# Tuning a minibinder against a Neisseriales cytochrome c domain protein

The target was a cytochrome c domain-containing protein from Neisseriales.

Target sequence: MMGLFGALLLAGSAQADRDPEALARTWCANCHGADGNSVSPLFPRIAGQQAAYLGQQLKLFREQSRSDQAAHDYMWGVAGGLSDAEIAGVAGYFAAQTPKPNYAAGDAARPAVGKEIFLRGKGDSVPACFACHGPRAEGTEQAPRLAGQHAAYLLKQLHVFSTSQRPAAVSMQAIVHGLNEEELNSLAAYLQGL

Starting binder: NSSDYYFDNDEGLTEEEKEKKKKIFEKFDEVAEKSAEISEDIEELIEDAEDFPEAKEELKELRELLLERFEVLLKIFRKVRSQ

The predicted pose of the binder on its target:
Amino acid sequence: MMGLFGALLLAGSAQADRDPEALARTWCANCHGADGNSVSPLFPRIAGQQAAYLGQQLKLFREQSRSDQAAHDYMWGVAGGLSDAEIAGVAGYFAAQTPKPNYAAGDAARPAVGKEIFLRGKGDSVPACFACHGPRAEGTEQAPRLAGQHAAYLLKQLHVFSTSQRPAAVSMQAIVHGLNEEELNSLAAYLQGL
Amino acid sequence: NSSDYYFDNDEGLTEEEKEKKKKIFEKFDEVAEKSAEISEDIEELIEDAEDFPEAKEELKELRELLLERFEVLLKIFRKVRSQ
Repeated sequence: MMGLFGALLLAGSAQADRDPEALARTWCANCHGADGNSVSPLFPRIAGQQAAYLGQQLKLFREQSRSDQAAHDYMWGVAGGLSDAEIAGVAGYFAAQTPKPNYAAGDAARPAVGKEIFLRGKGDSVPACFACHGPRAEGTEQAPRLAGQHAAYLLKQLHVFSTSQRPAAVSMQAIVHGLNEEELNSLAAYLQGL
Repeated sequence: NSSDYYFDNDEGLTEEEKEKKKKIFEKFDEVAEKSAEISEDIEELIEDAEDFPEAKEELKELRELLLERFEVLLKIFRKVRSQ
């Protein structure tokens, strides 16, 4: 008679929190891949990303504070139904995934300028990127992992930072204004190859 | 803490109505799972199509269409959740 709690388990009038791996392998995987190593350059790789960063971004999507077009089209629908526990679980799940190399740089972008900007910054207005993002762009508690991220996604986000659509990225907003389009493209290409 | 629920508005629903809505959302979960499986298979075909460049490009267009259809699923899901 040790199973007397079965009726208690079935009495849920509220939606129980879903299993984070099940969420990851169904809803998230359609765009990010089940291990977070998305193959489409339109959707970020989130494997090995800082769990705190993922959790914060999911809350911003749920609140609709992160409001760029892709957020509106894809993440508001997914994030709008997530509980705090589901957010934490999904963030932990993807943070624990192993990031894969992203060597598909088929467009011959010149990453040498981007490497110099990443390591040295540019003038007084653009600090060295590694100071916040880590020497291999692996991320820190202060700034997300960028290594291996799709260049197209990075470039889109760099353009979005010049708007009010990502309000939590105020420091990146100022930095993007210091770079021209060629420099942004070169930086994105460099980061993807890491 | 009704803000953590699957539904935006489930006040006034009987237990039978809540159970029916739960089953609808379980079906959405199943559709999302099958969509993910199809997308993975299409991606595998793209990887295998290196010797067929026109087919590879057409498969990439199909991948875009599948993502657009998943966007429609998300819009429907949002509407059902808000009711």

All structures and binding effects here were predicted by computation, so none should be taken as an experimental finding.

## 1. Ala36→Lys, Glu71→Arg, Arg78→Glu

The predicted effect of Ala36→Lys, Glu71→Arg and Arg78→Glu was that binding got neither stronger nor weaker. Lys36 kept the backbone hydrogen bond to target Asn30 and added contact with target Ala29. Arg71 removed a negative charge near the target's Asp73, while Glu78 traded contacts with target His72 and Gly77 for a hydrogen bond to target Gln64. The pose shifted, and gains may have cancelled losses. The starting design stayed.

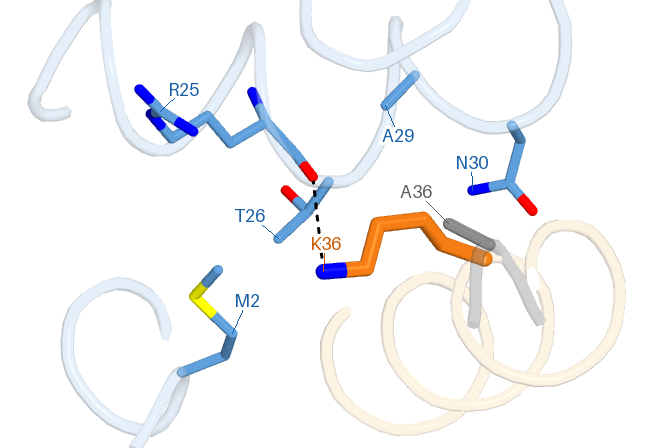
Ala36→Lys, with the old side chain gray, the new one orange, and target residues including Thr26, Ala29 and Asn30 blue. Dashes in these pictures mark polar contacts in a single prediction; the text follows the consensus of the predictions, so the two can differ.

## 2. Ser2→Glu, Tyr5→His

Incorporating Ser2→Glu and Tyr5→His was predicted to boost affinity. Binder Tyr5 had only grazed target Gly81, and neither new loop residue held a lasting contact. The binder settled differently, but the contacts did not explain the gain. Both swaps were carried forward.

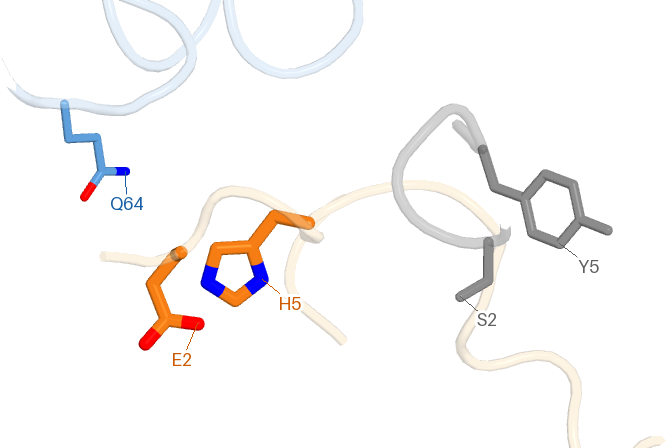
Tyr5→His and Ser2→Glu, shown with target Gln64.

## 3. Glu43→Gln, Leu74→Trp

As for Glu43→Gln with Leu74→Trp, the modelled binder ended up binding far worse than the best design so far, with no reliable placement. Binder Glu43 had touched target Val39, and binder Leu74 had nestled among target Trp27, Tyr74 and Val78. An indole may have been too bulky there, although neither swap was tested alone. Both were dropped.

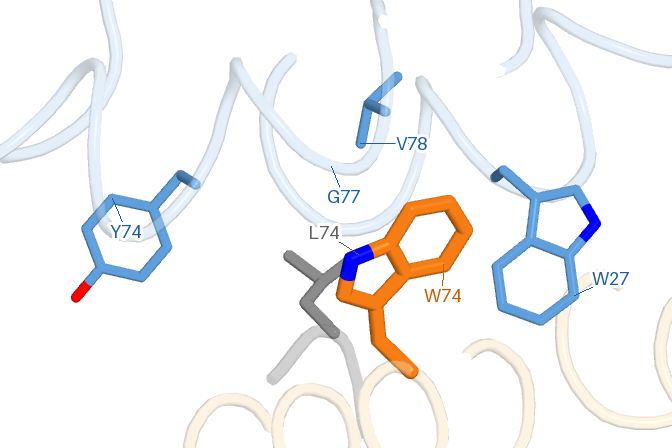
Leu74→Trp beside target Trp27, Tyr74, Gly77 and Val78.

## 4. Glu2→Arg, Ala32→Lys, Glu33→Arg

Once the binder acquired Glu2→Arg, Ala32→Lys and Glu33→Arg, the complex was expected to be much less stable, and its geometry became uncertain. In the binder's first helix, Ala32 had sat against target Trp27 with a backbone hydrogen bond to target Asn30, and Glu33 had rested on target Thr26. Lysine plausibly did not fit in alanine's space, though the charge reversals could also have hurt. The mutant was discarded.

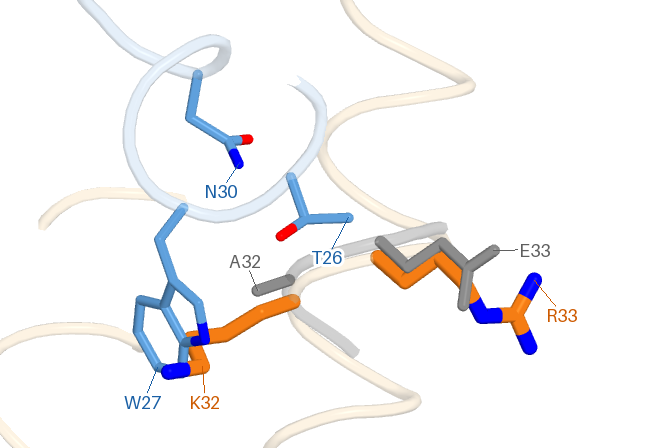
Ala32→Lys and Glu33→Arg beside target Thr26, Trp27 and Asn30.

## 5. Phe77→Tyr

The computed effect of Phe77→Tyr was stronger binding. This second-helix residue kept its packing against target Trp27 and also reached target Gly77. Binder Arg78 gained contact with target Trp76, and binder Arg81 hydrogen-bonded to the backbone of target Gly80. Tyrosine probably suited the spot by preserving the ring while offering a polar tip near exposed glycine backbone. This became the best design so far.

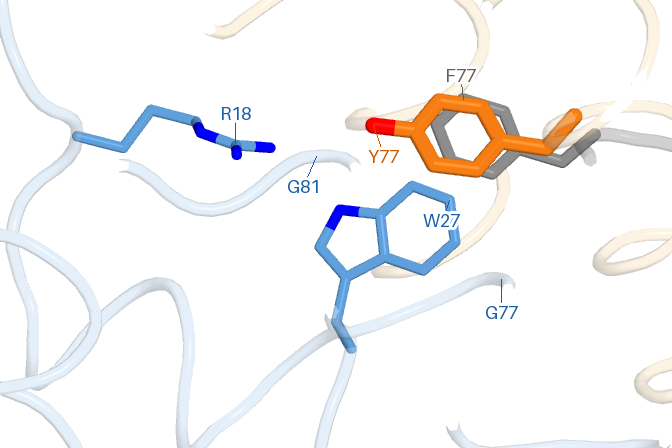
Phe77→Tyr with target Arg18, Trp27, Gly77 and Gly81.

## 6. His5→Tyr, Glu71→Met

Incorporating His5→Tyr and Glu71→Met reduced predicted affinity. Binder His5 had by now come to rest on target Ser83, whereas Tyr5 found no regular partner. Met71 removed the like charge near target Asp73 but gave up packing there and a hydrogen bond to target Tyr74. Binder Leu74 also lost target Tyr74, and binder Arg81 lost target Gly80. These losses may have outweighed the charge relief, and the pair was not kept.

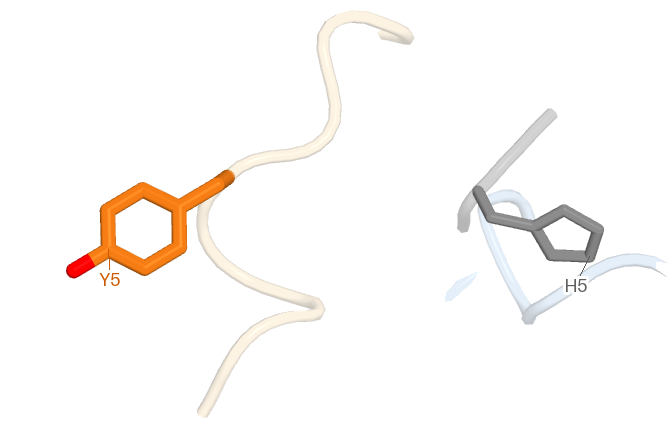
His5→Tyr, with no target residue close enough to draw.

## 7. Phe7→Tyr, Glu71→Met

With Phe7→Tyr and Glu71→Met, the binder ended up binding worse in the prediction. Neither ring at loop position 7 engaged the target consistently. Met71 again touched only target Tyr74, without glutamate's hydrogen bond, and in the shifted pose binder Arg81 lost its bond to target Gly80. Those missing bonds may have been the cost. The best design so far stood.

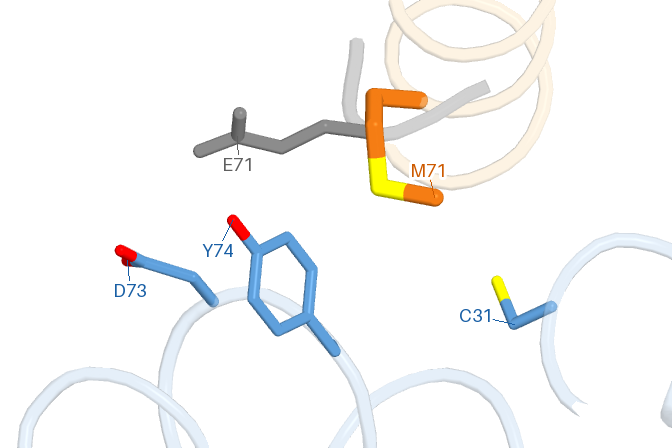
Glu71→Met beside target Cys31, Asp73 and Tyr74.

## 8. Phe7→Val, Ala36→Thr, Glu71→Asp

When the binder took on Phe7→Val, Ala36→Thr and Glu71→Asp, the modelled complex was far less stable, with no dependable arrangement. Binder Ala36 had lain against target Thr26 and Asn30, where a branched threonine could crowd the helix. Asp71 retained the negative charge but may have been too short to bond to target Tyr74. The blame could not be divided, and all three were dropped.

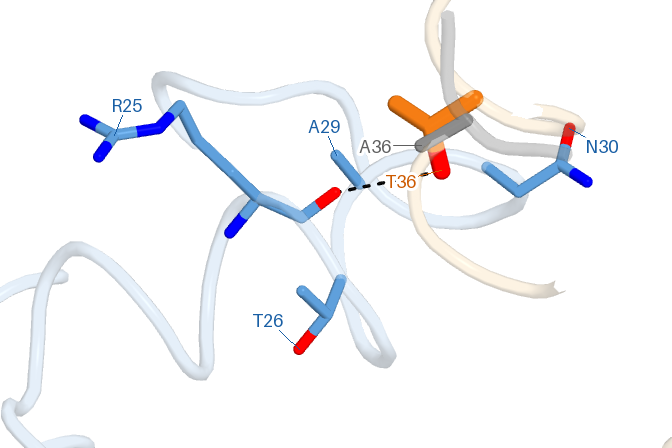
Ala36→Thr with target Arg25, Thr26, Ala29 and Asn30.

## 9. Tyr6→Leu, Phe70→Asn

The expected effect of Tyr6→Leu and Phe70→Asn was much weaker binding, and the binder could not be placed with confidence. Its Tyr6 had merely brushed target Arg18, but its Phe70 had covered target Trp27, Asn30 and Cys31. Replacing that broad ring with a small polar amide was the likelier cause. Neither swap was kept.

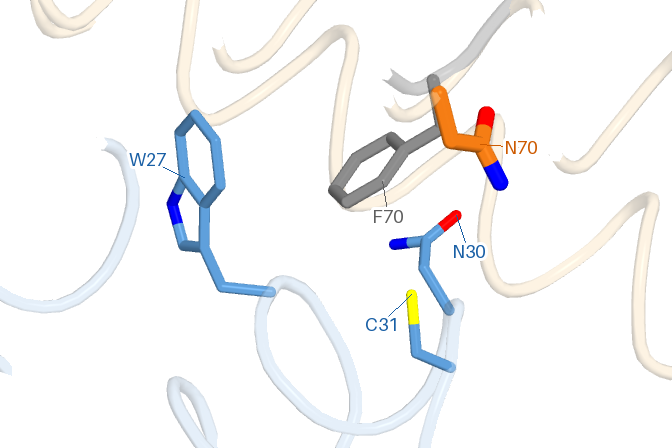
Phe70→Asn beside target Trp27, Asn30 and Cys31.

## 10. Asp4→Glu, Ala32→Asp, Tyr77→Arg

Introducing Asp4→Glu, Ala32→Asp and Tyr77→Arg cut predicted affinity sharply and left no trustworthy pose. Binder Asp4 had made no lasting contact, while Ala32 and Tyr77 had both leaned on target Trp27. Putting charges against that indole probably replaced good packing with a desolvation penalty. The mutant was set aside.

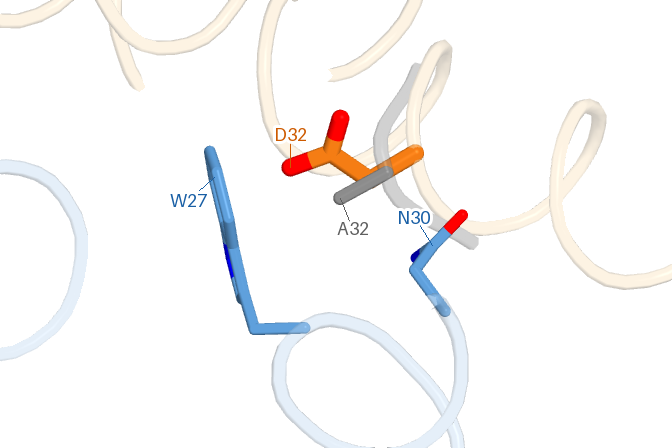
Ala32→Asp beside target Trp27 and Asn30.

## 11. Ala32→Leu, Ser39→Met, Arg78→Lys

As for Ala32→Leu, Ser39→Met and Arg78→Lys, the binder was computed to bind far worse, with its position unresolved. Its Ser39 had skimmed target Asn30, and its Arg78 had lain on target Trp76. Positive, negative and now hydrophobic replacements for binder Ala32 had all accompanied large losses, suggesting too little room beside target Trp27, although each came with other swaps. Nothing was carried forward.

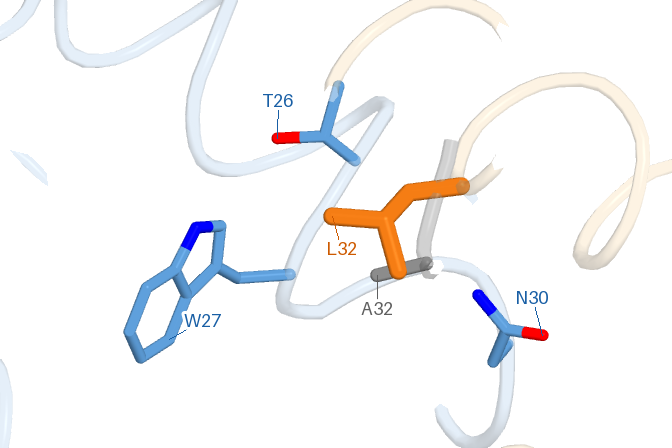
Ala32→Leu with target Thr26, Trp27 and Asn30.

## 12. Phe7→Tyr

With Phe7→Tyr alone, the complex was predicted to be about as stable as before. Unlike phenylalanine, the tyrosine settled against target Gly81, Leu82 and Ser83. Ordering a flexible loop may have cost as much as these contacts returned. The swap was not adopted.

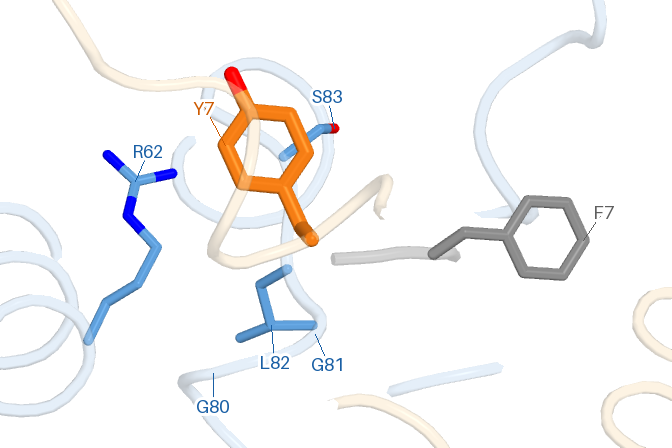
Phe7→Tyr with target residues including Gly81, Leu82 and Ser83.

## 13. His5→Tyr, Pro53→Ser, Glu71→Met

The predicted effect of His5→Tyr, Pro53→Ser and Glu71→Met was much stronger binding. Binder residue 5 moved from target Ser83 to target Arg62. Met71 shed the charge near target Asp73 and this time reached target Leu42 and Phe43 as well as Tyr74, a hydrophobic patch suited to its flexible side chain. Binder Lys75 gained packing on target Asp73 and Tyr74, though contacts elsewhere, including those with target Val39 and Val78, were lost.

Only Pro53→Ser separated this from mutant 6, yet neither residue at that position held on to the target. Removing proline may have let the second helix seat differently, but the contacts did not establish that. This became the best design so far.

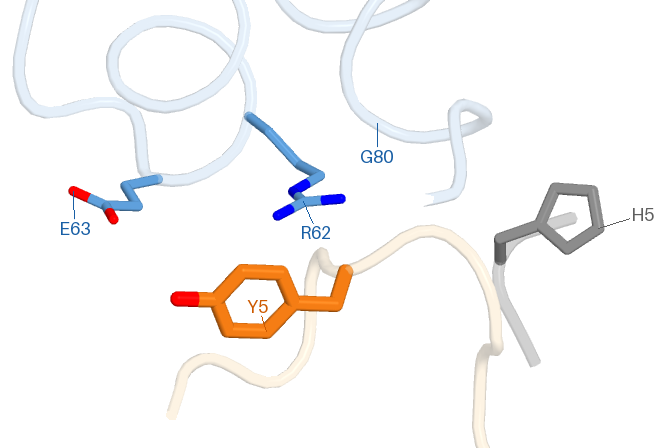
His5→Tyr with target Arg62, Glu63 and Gly80.

## 14. Phe28→Trp, Arg78→His

Incorporating Phe28→Trp and Arg78→His greatly reduced computed affinity. Trp28 touched target Trp27 as phenylalanine had. His78 stayed against target Trp76 and Gly77 but lost arginine's packing and hydrogen bonds with target His72. Histidine's shorter reach was a plausible cause, though the larger ring at binder position 28 could have contributed. Both swaps were rejected.

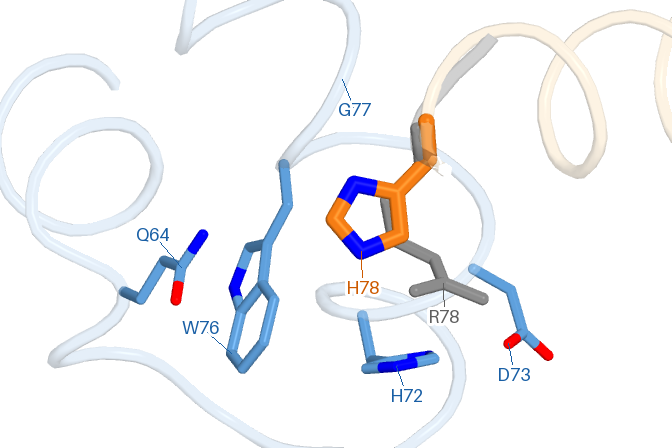
Arg78→His with target residues including His72, Trp76 and Gly77.

## 15. Phe70→Ser, Lys75→Tyr

Given Phe70→Ser and Lys75→Tyr, the modelled binder ended up binding far worse and had no convincing docked position. Serine could hardly replace the ring that had spanned target Trp27, Asn30 and Cys31, echoing mutant 9. Tyr75 also removed a positive charge beside target Asp73, so either swap may have mattered. Neither was retained.

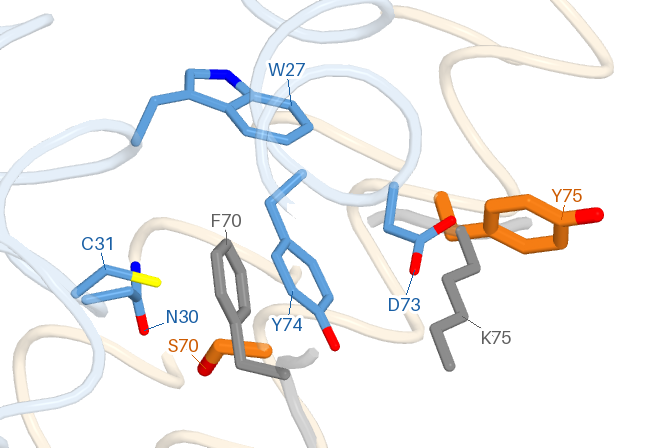
Phe70→Ser and Lys75→Tyr with target Trp27, Asn30, Cys31, Asp73 and Tyr74.

## 16. Tyr5→Leu, Met71→Glu

Once the binder acquired Tyr5→Leu and Met71→Glu, the complex was expected to be far less stable. Leu5 lost the contact with target Arg62. Glu71 recovered its hydrogen bond to target Tyr74 but left target Leu42 and Phe43 and again sat near target Asp73. The pose moved, and binder Lys75 lost its packing. Charge repulsion and lost hydrophobic contact may both have counted. The best design so far was unchanged.

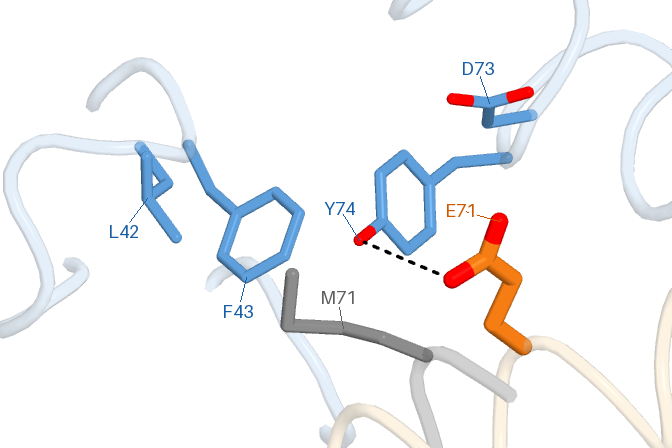
Met71→Glu beside target Leu42, Phe43, Asp73 and Tyr74.

## 17. Asp10→Asn

The computed effect of Asp10→Asn was that binding stayed about the same. This binder loop position had no persistent target contact in either form, so neutralizing it presumably mattered little. The swap was not kept.

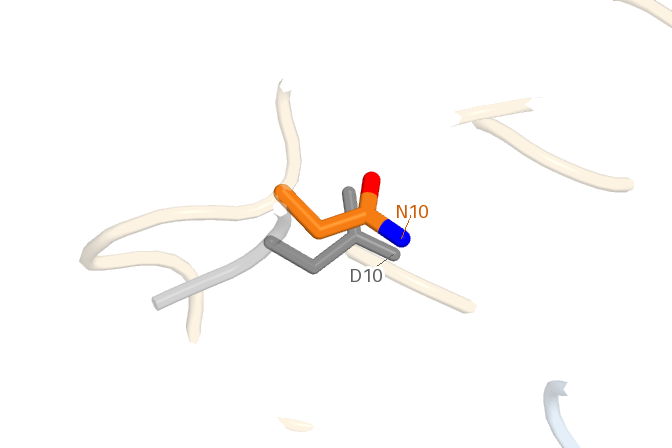
Asp10→Asn, with no target residue near enough to show.

## The final design and what the target favored

Mutant 13 was the overall best, predicted to bind far better than the start. It carried Ser2→Glu, Pro53→Ser, Glu71→Met and Phe77→Tyr, with position 5 back at its original tyrosine.

Final binder: NESDYYFDNDEGLTEEEKEKKKKIFEKFDEVAEKSAEISEDIEELIEDAEDFSEAKEELKELRELLLERFMVLLKIYRKVRSQ

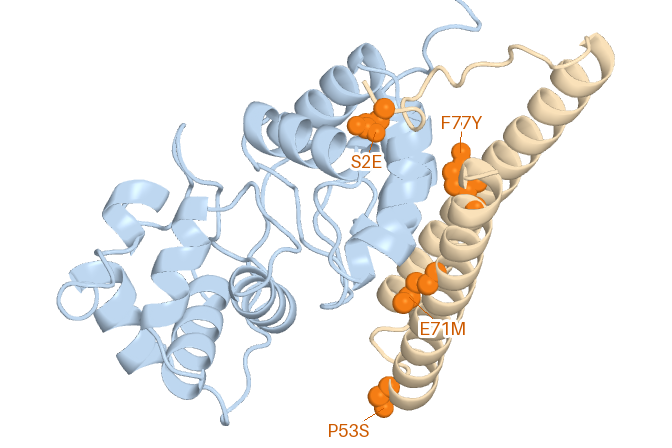
The final complex, with the target pale blue, the binder pale orange, and side chains that differ from the start as orange spheres.

The predictions favored a nonpolar cradle around target Trp27, built from binder Phe28, Ala32, Phe70, Leu74 and Tyr77, with tyrosine preferred over phenylalanine at 77. Along the first helix, binder Ala32, Ser35 and Ala36 hydrogen-bonded to target Asn30, while binder Asp29 and Glu40 formed salt bridges with target Arg18 and Arg25, respectively.

On the second helix, they favored methionine at 71 when it reached target Leu42 and Phe43, which was seen only alongside binder Ser53 and Tyr5. The best design also placed a positive Lys75 beside target Asp73 and a long, hydrogen-bonding Arg78 at target His72.

The binder changes to avoid, inferred from mutants with several swaps, were anything larger than alanine at 32, small polar residues at 70, tryptophan at 74, a charge at 77, histidine at 78, and an acid at 71 once the hydrophobic patch was within reach.